# Side-chain requirements for a minibinder against a Dialister universal stress protein

Target, a universal stress protein from Dialister or one domain of it: MTKDGGIKKVIIPVDGSGASENAFHAGIELAGKYGAEILLLNVVDATEMIDPINKMMISDEYRKAIKEKGEELLASLAAEIPKTMSHKEMVLIGVPGPMIAALANEEEGTAVVMGNSGKGALSSFITGSVSLYVVHHAKGPVVIIK

Starting minibinder, 78 residues: SREAEAILERFLREHGVPTDPDSIREFFASNPDALADFLLLVFSAFMERGRKEGDEEEGMESYERFLRAMLKLLREAQ

Here is the predicted structure of the unmutated complex.
């Protein structure tokens, strides 16, 4: 909890799903209330590309394509952010839960606003492993949007 | 951890990067794809160790701590 309970930064992980889009809108509202800067974050999950022998199957060409796709997603959402609000966009390739938690724990006054499930979820009532990890490991507030 | 340090040393050697902190920060700051590859290799090592020791949750937590240390190192290059 920061001084006076203030939030200075809101991390909004998005992946193009409906739950993440709902979290985006809620996160903007929260950031506006506190005058917080926004980090609009896409973490492309690369764990599916790691086989039991520690082999990475990501070519430079494929990596460029998935980063461009993430950048397009973030750019379209960032266009909806009011011009008076400070924001940054970031695409990462890696392990979403630990990455989000690590970024959230870098400095005090950081909140995370994220969806309860991501791409490929069969039901909005199933809490995804990423959101569950972040809830348990982020030191600051985590808001889960259903 | 010693596993992450061994992986880092080998990774830097394969990329021809000196092992001093400033060279490491410069390399990863200039090569985010190499950073992503390195972090995924470390993830695999921590998860395999966690699986072998019967504590996959500790493996993931160790990886998160390593991530925070790496982020701090890269920011200190400013």
């Amino acid at each position: 909890m920061t001084k006076d309970g203030g939030i200075k930064k809101v991390i909004i992980p998005v992946d193009g799903s409906g739950a993440s889009e709902n979290a985006f809108h809620a996160g903007i509202e929260l950031a506006g209330k506190y005058g917080a800067e926004i980090l609009l974050l896409n973490v492309v999950d690369a764990t599916e590309m790691i086989d039991p022998i520690n082999k990475m199957m990501i070519s430079d060409e494929y990596r460029k394509a998935i980063k461009e796709k993430g950048e397009e997603l973030l750019a379209s959402l960032a266009a909806e952010i009011p011009k008076t609000m400070s924001h940054k966009e970031m695409v990462l390739i890696g392990v979403p839960g630990p990455m989000i938690a690590a970024l959230a724990n870098e400095e005090e006054g950081t909140a995370v606003v994220m969806g309860n499930s991501g791409k490929g979820a069969l039901s909005s009532f199933i809490t995804g492993s990423v959101s569950l990890y972040v809830v348990h490991h982020a030191k600051g507030p985590v808001v889960i949007i259903k | 951890s010693r596993e992450a340090e061994a992986i880092l040393e080998r990774f830097l050697r394969e990329h021809g990067v000196p092992t001093d902190p400033d060279s490491i920060r410069e390399f990863f700051a200039s090569n985010p794809d190499a950073l992503a590859d390195f972090l995924l290799l470390v993830f695999s090592a921590f998860m395999e160790r966690g699986r072998k020791e019967g504590d996959e949750e500790e493996g993931m937590e160790s990886y998160e701590r390593f991530l925070r240390a790496m982020l701090k190192l890269l920011r200190e290059a400013q």

The site combined a nonpolar surface, including target I50, V95, P98 and M99, with polar borders formed by basic R63 and K67 and by E106, Y133 and H137. Binder helix 3 covered the region around target I50 and the basic pair, while helix 4 lay across target P98.

All structures and effects on binding were computed, and none was measured experimentally. Each trial modified the template, the best design up to that point, and was compared with it.

## The nonpolar surface and its borders

In the L40F/E61L/Y63L/L71E variant, the binder's predicted hold on the target was far weaker. Binder L40 had nestled among target A46, I50, M56 and G94, and binder Y63 had covered target V95 and P98. The variant could not be placed reliably, so crowding by phenylalanine and loss of the tyrosine ring remained conjectures.

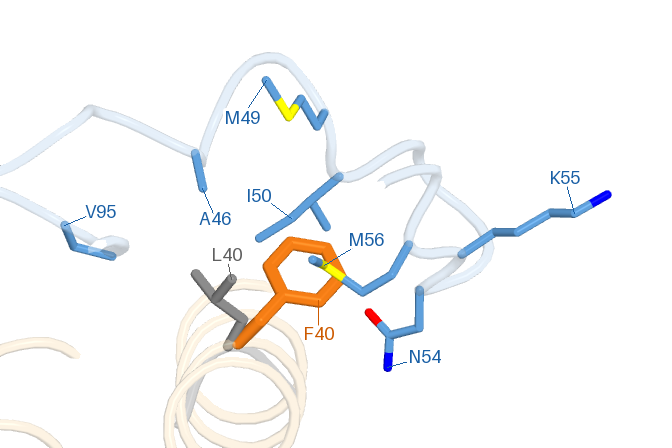
L40F overlaid on the template pose near target A46, I50 and M56, with the old side chain gray, the new one orange and target residues blue. Each close-up shows one of several predicted models, with close polar atoms joined by dashes; the text goes by what most predictions agree on, which may be fewer bonds.

With D33E/D37E/F43M, predicted binding went down, and no dependable pose emerged. Both binder aspartates had formed salt bridges to target R63. Since glutamate preserves their charge, the cost may have come from its extra length or from removing the ring that met target T47 and V95.

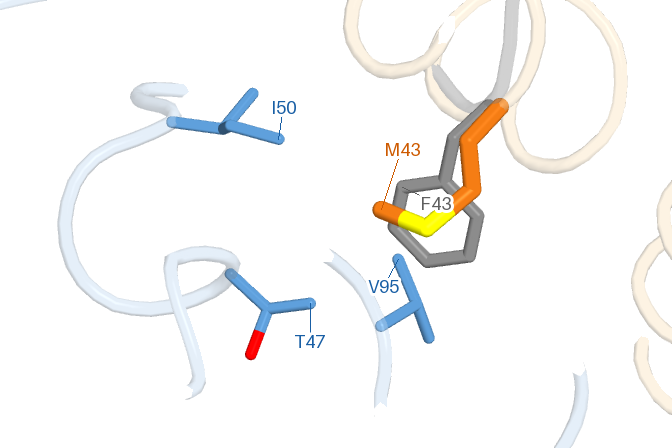
F43M overlaid on the template pose beside target T47, I50 and V95.

Upon D37I/M60Y/L67N, the complex was predicted to form less readily. Its geometry was uncertain, but the substitutions removed an acid paired with target R63 and put a polar amide where leucine had met target P98, M99 and A102. Either change, or the bulkier tyrosine, could have contributed.

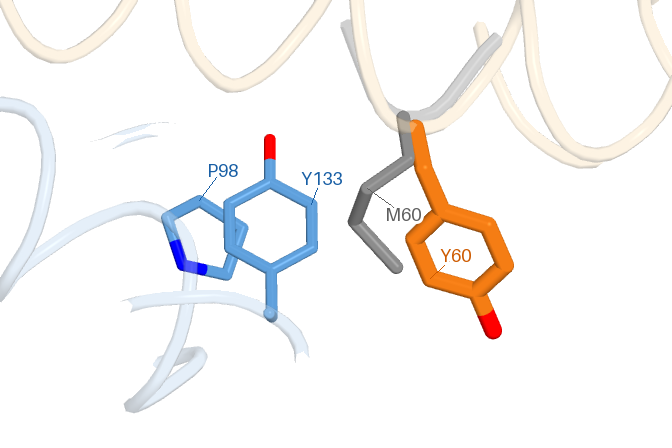
M60Y overlaid on the template pose beside target P98 and Y133.

The D33E/L40F/Y63D/E64L variant marked a large regression from the template in modelled binding and had no well-defined placement. Aspartate probably suited the nonpolar target V95 and P98 poorly, and leucine could not reproduce the hydrogen bond from binder E64 to target Y133.

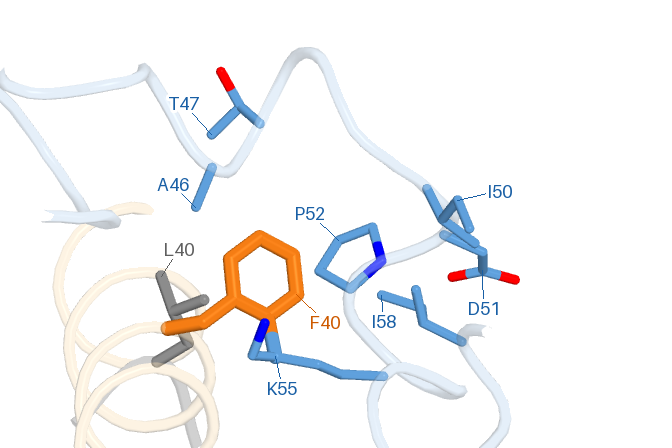
L40F with target A46, I50, P52 and I58.

The outcome of F43Y/E61K/R68I was a predicted loss of binding. Binder E61 had hydrogen-bonded to target H137, and binder R68 had rested on target A102, near the like charge of target K139. Any relief of that repulsion was apparently outweighed, perhaps by the charge reversal at binder position 61, though the pose was too uncertain to tell.

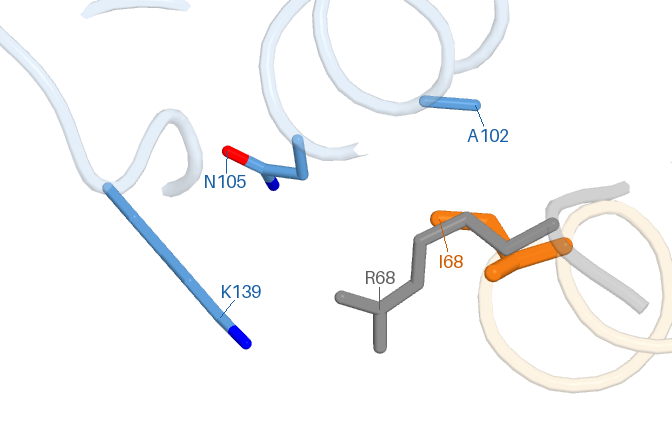
R68I overlaid on the template pose near target A102, N105 and K139.

## The contact faces of helices 3 and 4

In predicted binding, the A36E/L41F/F43Y variant was improved, and it became the template. Binder A36 had only grazed the target, whereas glutamate formed salt bridges to target R63 and K67 and lay against I93. Binder F41 reached target M57, where leucine had made no lasting contact, and binder Y43 retained the packing on target T47 and V95. The added charge pairing and nonpolar contact plausibly explained the gain, although neither was tested alone.

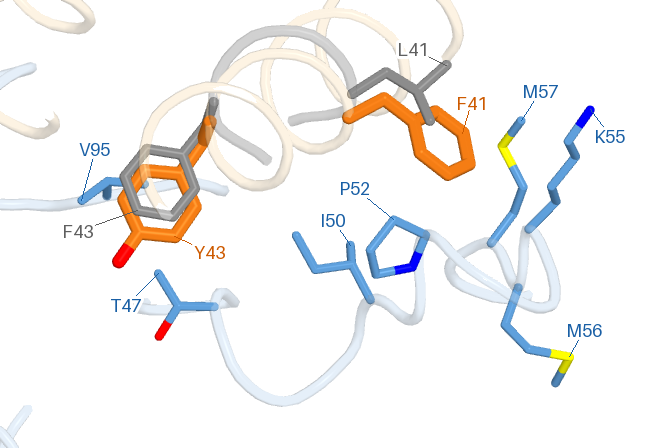
F43Y and L41F with target T47, M57 and V95.

In the S44A/K52R/M60L variant, the computed hold on the target was about the same, so the template was kept. Binder position 44 traded a marginal contact with target I50 for packing on P52, while binder position 60 lost target V95 but retained P98 and Y133. These small shifts may have cancelled. Binder position 52 engaged the target in neither form.

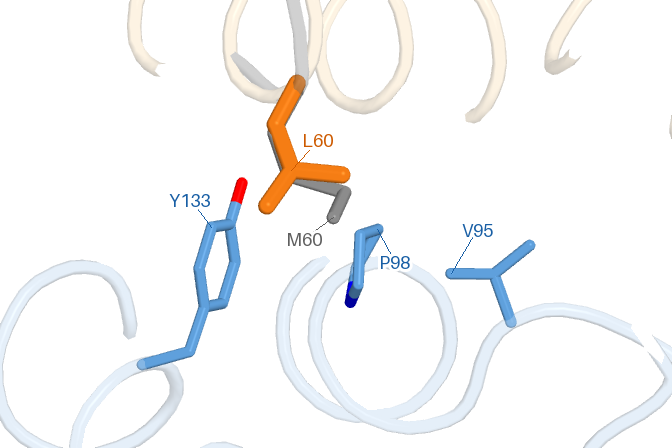
M60L with target V95, P98 and Y133.

With E36Q/E61D/Y63S, predicted binding fell sharply. Glutamine lacked the charge that had paired binder E36 with target R63 and K67, and serine was probably too small to cover target V95 and P98. No trustworthy pose was available to confirm either reading.

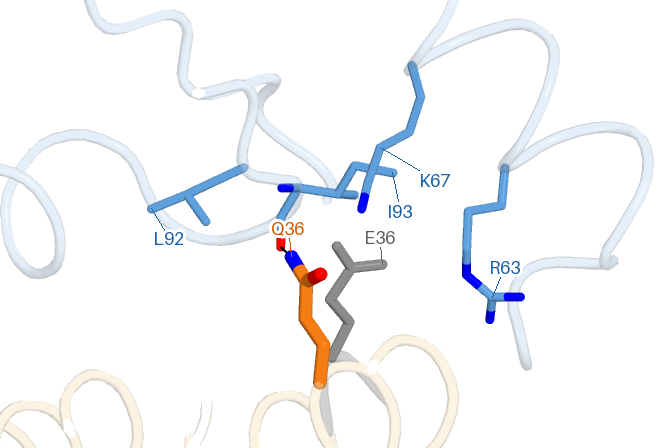
E36Q with target R63, K67 and I93.

Upon F11Y/L40G/E61S/E64H, the complex was expected to form far less readily, and its arrangement was unresolved. Glycine removed the side chain that had met target A46 and I58 and may have loosened binder helix 3. The glutamates that had touched target H137 and Y133 were also gone.

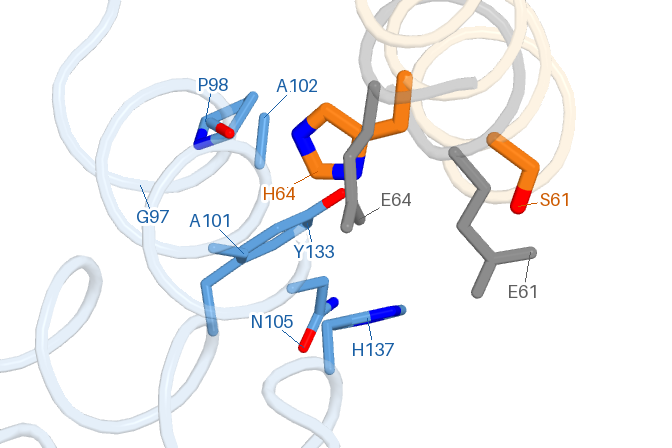
E64H and E61S overlaid on the template pose near target P98, Y133 and H137.

The F41L/E64D/L71T variant was a large predicted regression from the template. Each substitution shrank a contacting side chain, respectively at target M57, at P98 and Y133, and at A102. Aspartate may have been too short to hydrogen-bond to target Y133, but the binder could not be positioned with confidence.

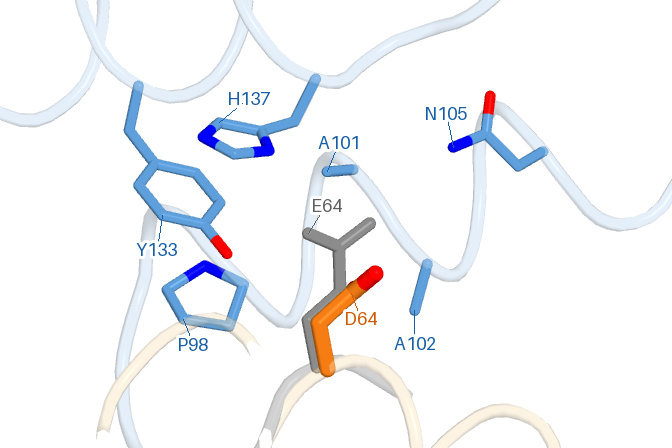
E64D overlaid on the template pose near target P98, N105 and Y133.

The outcome of D33T/D37N/E64V was a loss of computed binding. Binder T33 hydrogen-bonded to target D60, whose charge had opposed the original aspartate, and binder N37 to the backbone of target I58, but both positions gave up their salt bridges. Binder V64 still touched target P98 without bonding to Y133, and helix 4 lost contacts with target A102, N105 and H137. The new neutral contacts seemed insufficient compensation.

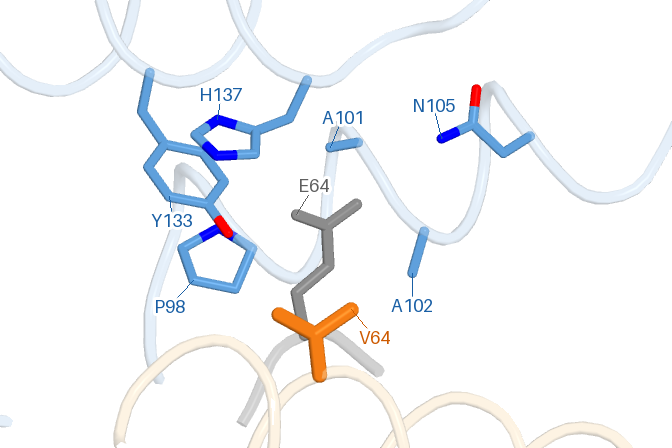
E64V with target P98, N105 and Y133.

In modelled binding, the D33L/E64L/L71R variant was severely impaired and had no credible pose. Leucines replaced the acids that had engaged target R63, K67 and Y133, while arginine brought charge to a position that had packed on target A102. Polarity was probably mismatched in both directions.

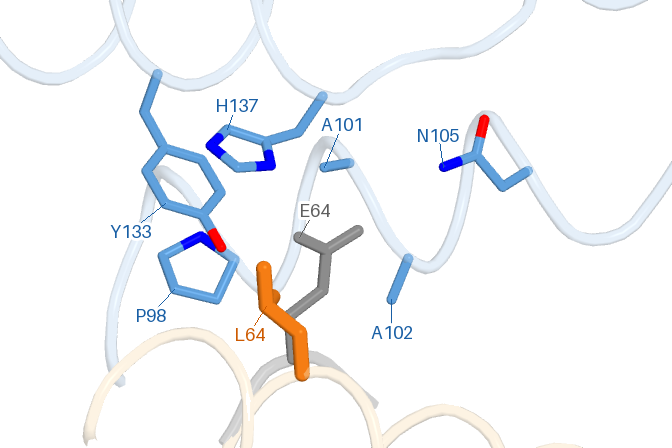
E64L overlaid on the template pose near target P98, A102 and Y133.

## The outer helices and the patch around target P98

In the R10E/E26R/L67I/A77G variant, the predicted hold on the target was stronger, and all four substitutions entered the template. Binder R10 had lacked a steady partner, but glutamate formed a salt bridge to target K55, drawing helix 1 into the interface. Binder I67 kept leucine's contacts with target P98 and M99 and added A102, while binder positions 26 and 77 stayed off the target.

Elsewhere, binder E36 gained a hydrogen bond to the backbone of target I93 and binder F41 reached target P52, although binder L40 left target A46. The new charge pair and adjusted packing may both have helped.

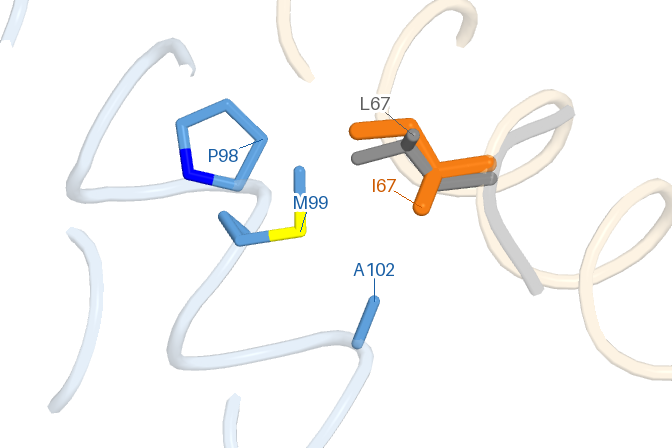
L67I with target P98, M99 and A102.

With A29R/F38A/M60L, predicted binding went up, and this variant became the template. The contacts did not explain the gain. Binder positions 29 and 38 had no persistent target partner before or after, and binder L60 kept its packing on target Y133 but lost P98 and a backbone hydrogen bond to Y133. M60L had also appeared in the earlier neutral trial, so it could not be credited alone.

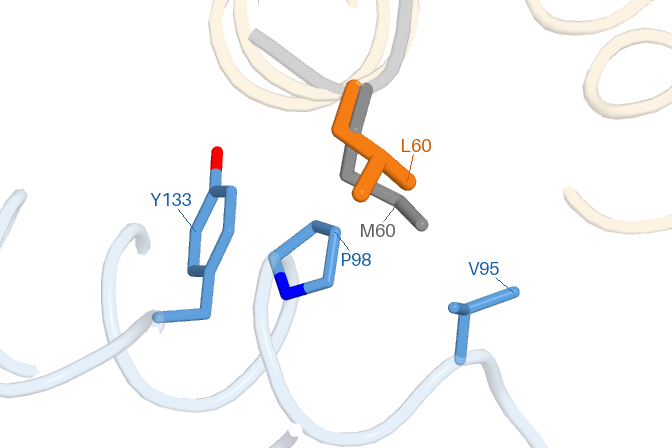
M60L beside target V95, P98 and Y133.

## The basic patch and the loop around target K55

Upon E10I/D33L/F41R/L71F, the complex was predicted to form far less readily. Binder positions 10 and 33 lost their salt bridges to target K55 and R63, and binder E36 also parted from target R63. Arginine made none of the contacts of binder F41 with target P52, K55 and M57. Binder position 71 moved from target E106 to A102 and L103, a reasonable setting for phenylalanine that apparently could not offset these losses.

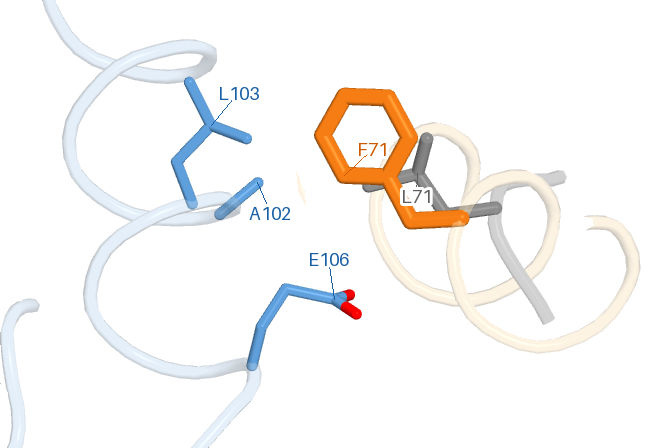
L71F with target A102, L103 and E106.

The D33S/D37I/E57N variant regressed far below the template in computed binding. Binder S33 hydrogen-bonded to target R63, but the salt bridges to that arginine from binder positions 33, 36 and 37 all disappeared. Binder position 37 also lost target M57, whereas binder E57 had only brushed target H137. A neutral hydrogen bond thus seemed a poor replacement for the acidic cluster.

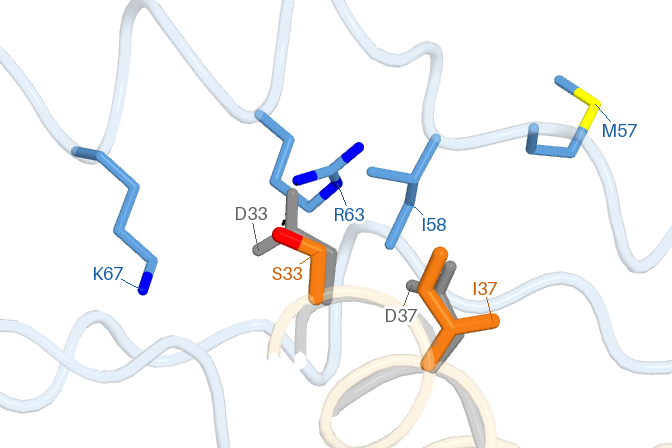
D37I and D33S with target M57, R63 and K67.

The outcome of E14A/D33A/R68A was a predicted loss of binding. Alanines removed the salt bridges from binder E14 to target K55, binder D33 to target R63, and binder R68 to target E106, along with R68's hydrogen bond to the backbone of target N105. New packing elsewhere, on target A46, I50 and L103, appeared not to repay the polar losses.

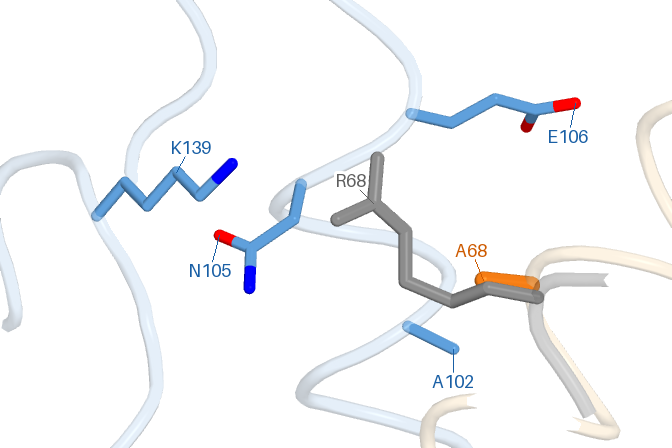
R68A with target A102, N105, E106 and K139.

In predicted binding, the E14A/D37F/L60F variant was greatly impaired. It lacked acids that had paired with target K55 and R63, and phenylalanine may have crowded target Y133, where leucine had fitted. Without a reliable pose, these explanations stayed tentative.

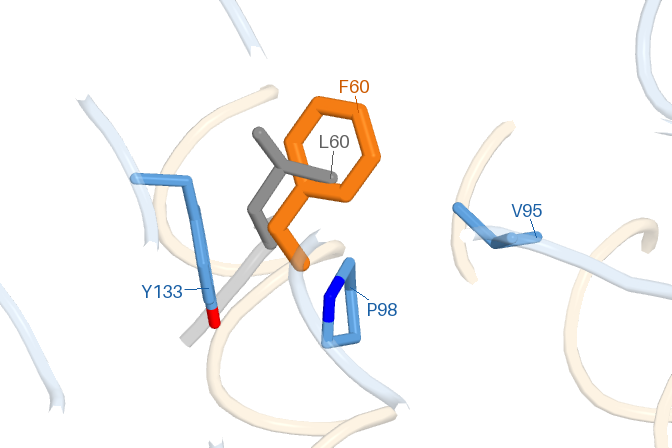
L60F with target V95, P98 and Y133.

In the F11I/D33V/F41I variant, the modelled hold on the target was weaker. Binder V33 touched target R63 without a salt bridge, and binder I41 retained target M57 but not P52 or K55. Binder position 11 lost a glancing contact with target M57, and binder E14 released target K55. The broad phenylalanine ring at binder position 41 probably covered this loop better than isoleucine.

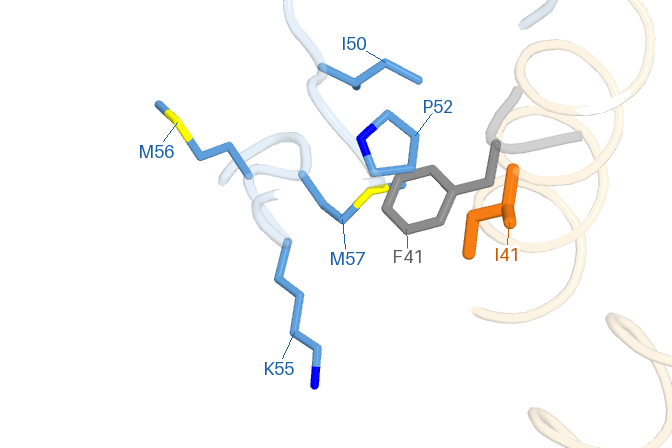
F41I with target P52, K55 and M57.

## The interface as a whole

The best design carried R10E/E26R/A29R/A36E/F38A/L41F/F43Y/M60L/L67I/A77G. Its interface was modelled with confidence, and it was predicted to bind far better than the starting design.

Its sequence was: SREAEAILEEFLREHGVPTDPDSIRRFFRSNPDALEDALLFVYSAFMERGRKEGDEEEGLESYERFIRAMLKLLREGQ

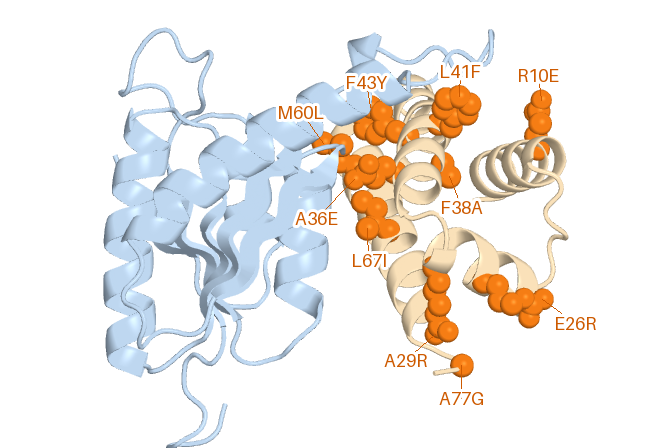
The whole final complex, with the target pale blue, the binder pale orange and side chains differing from the start as orange spheres.

Because substitutions always came in groups, preferences at single positions remained inferences. The predictions favored acids facing the target's basic residues: binder D33, E36 and D37 around target R63 and K67, and binder E10 and E14 at target K55. They favored aromatic rings at binder F41, on target P52 and M57, and at binder Y43 and Y63, around target V95. Aliphatic binder L40, L60, I67 and L71 completed the packing. Along the polar border, the favored design kept binder E61 at target H137, binder E64 hydrogen-bonded to target N105 and Y133, and binder R68 and R75 paired with target E106.

The predictions disfavored variants that neutralized the binder's acidic cluster, removed the rings at positions 41, 43 or 63, resized L40, or replaced E64 or L71. Even charge-preserving exchanges at binder positions 33, 37 and 64 occurred only in poorer variants, suggesting that reach mattered alongside charge. Overall, they favored a fitted nonpolar center bordered by complementary charges and hydrogen bonds, with none of that border traded for extra hydrophobic bulk.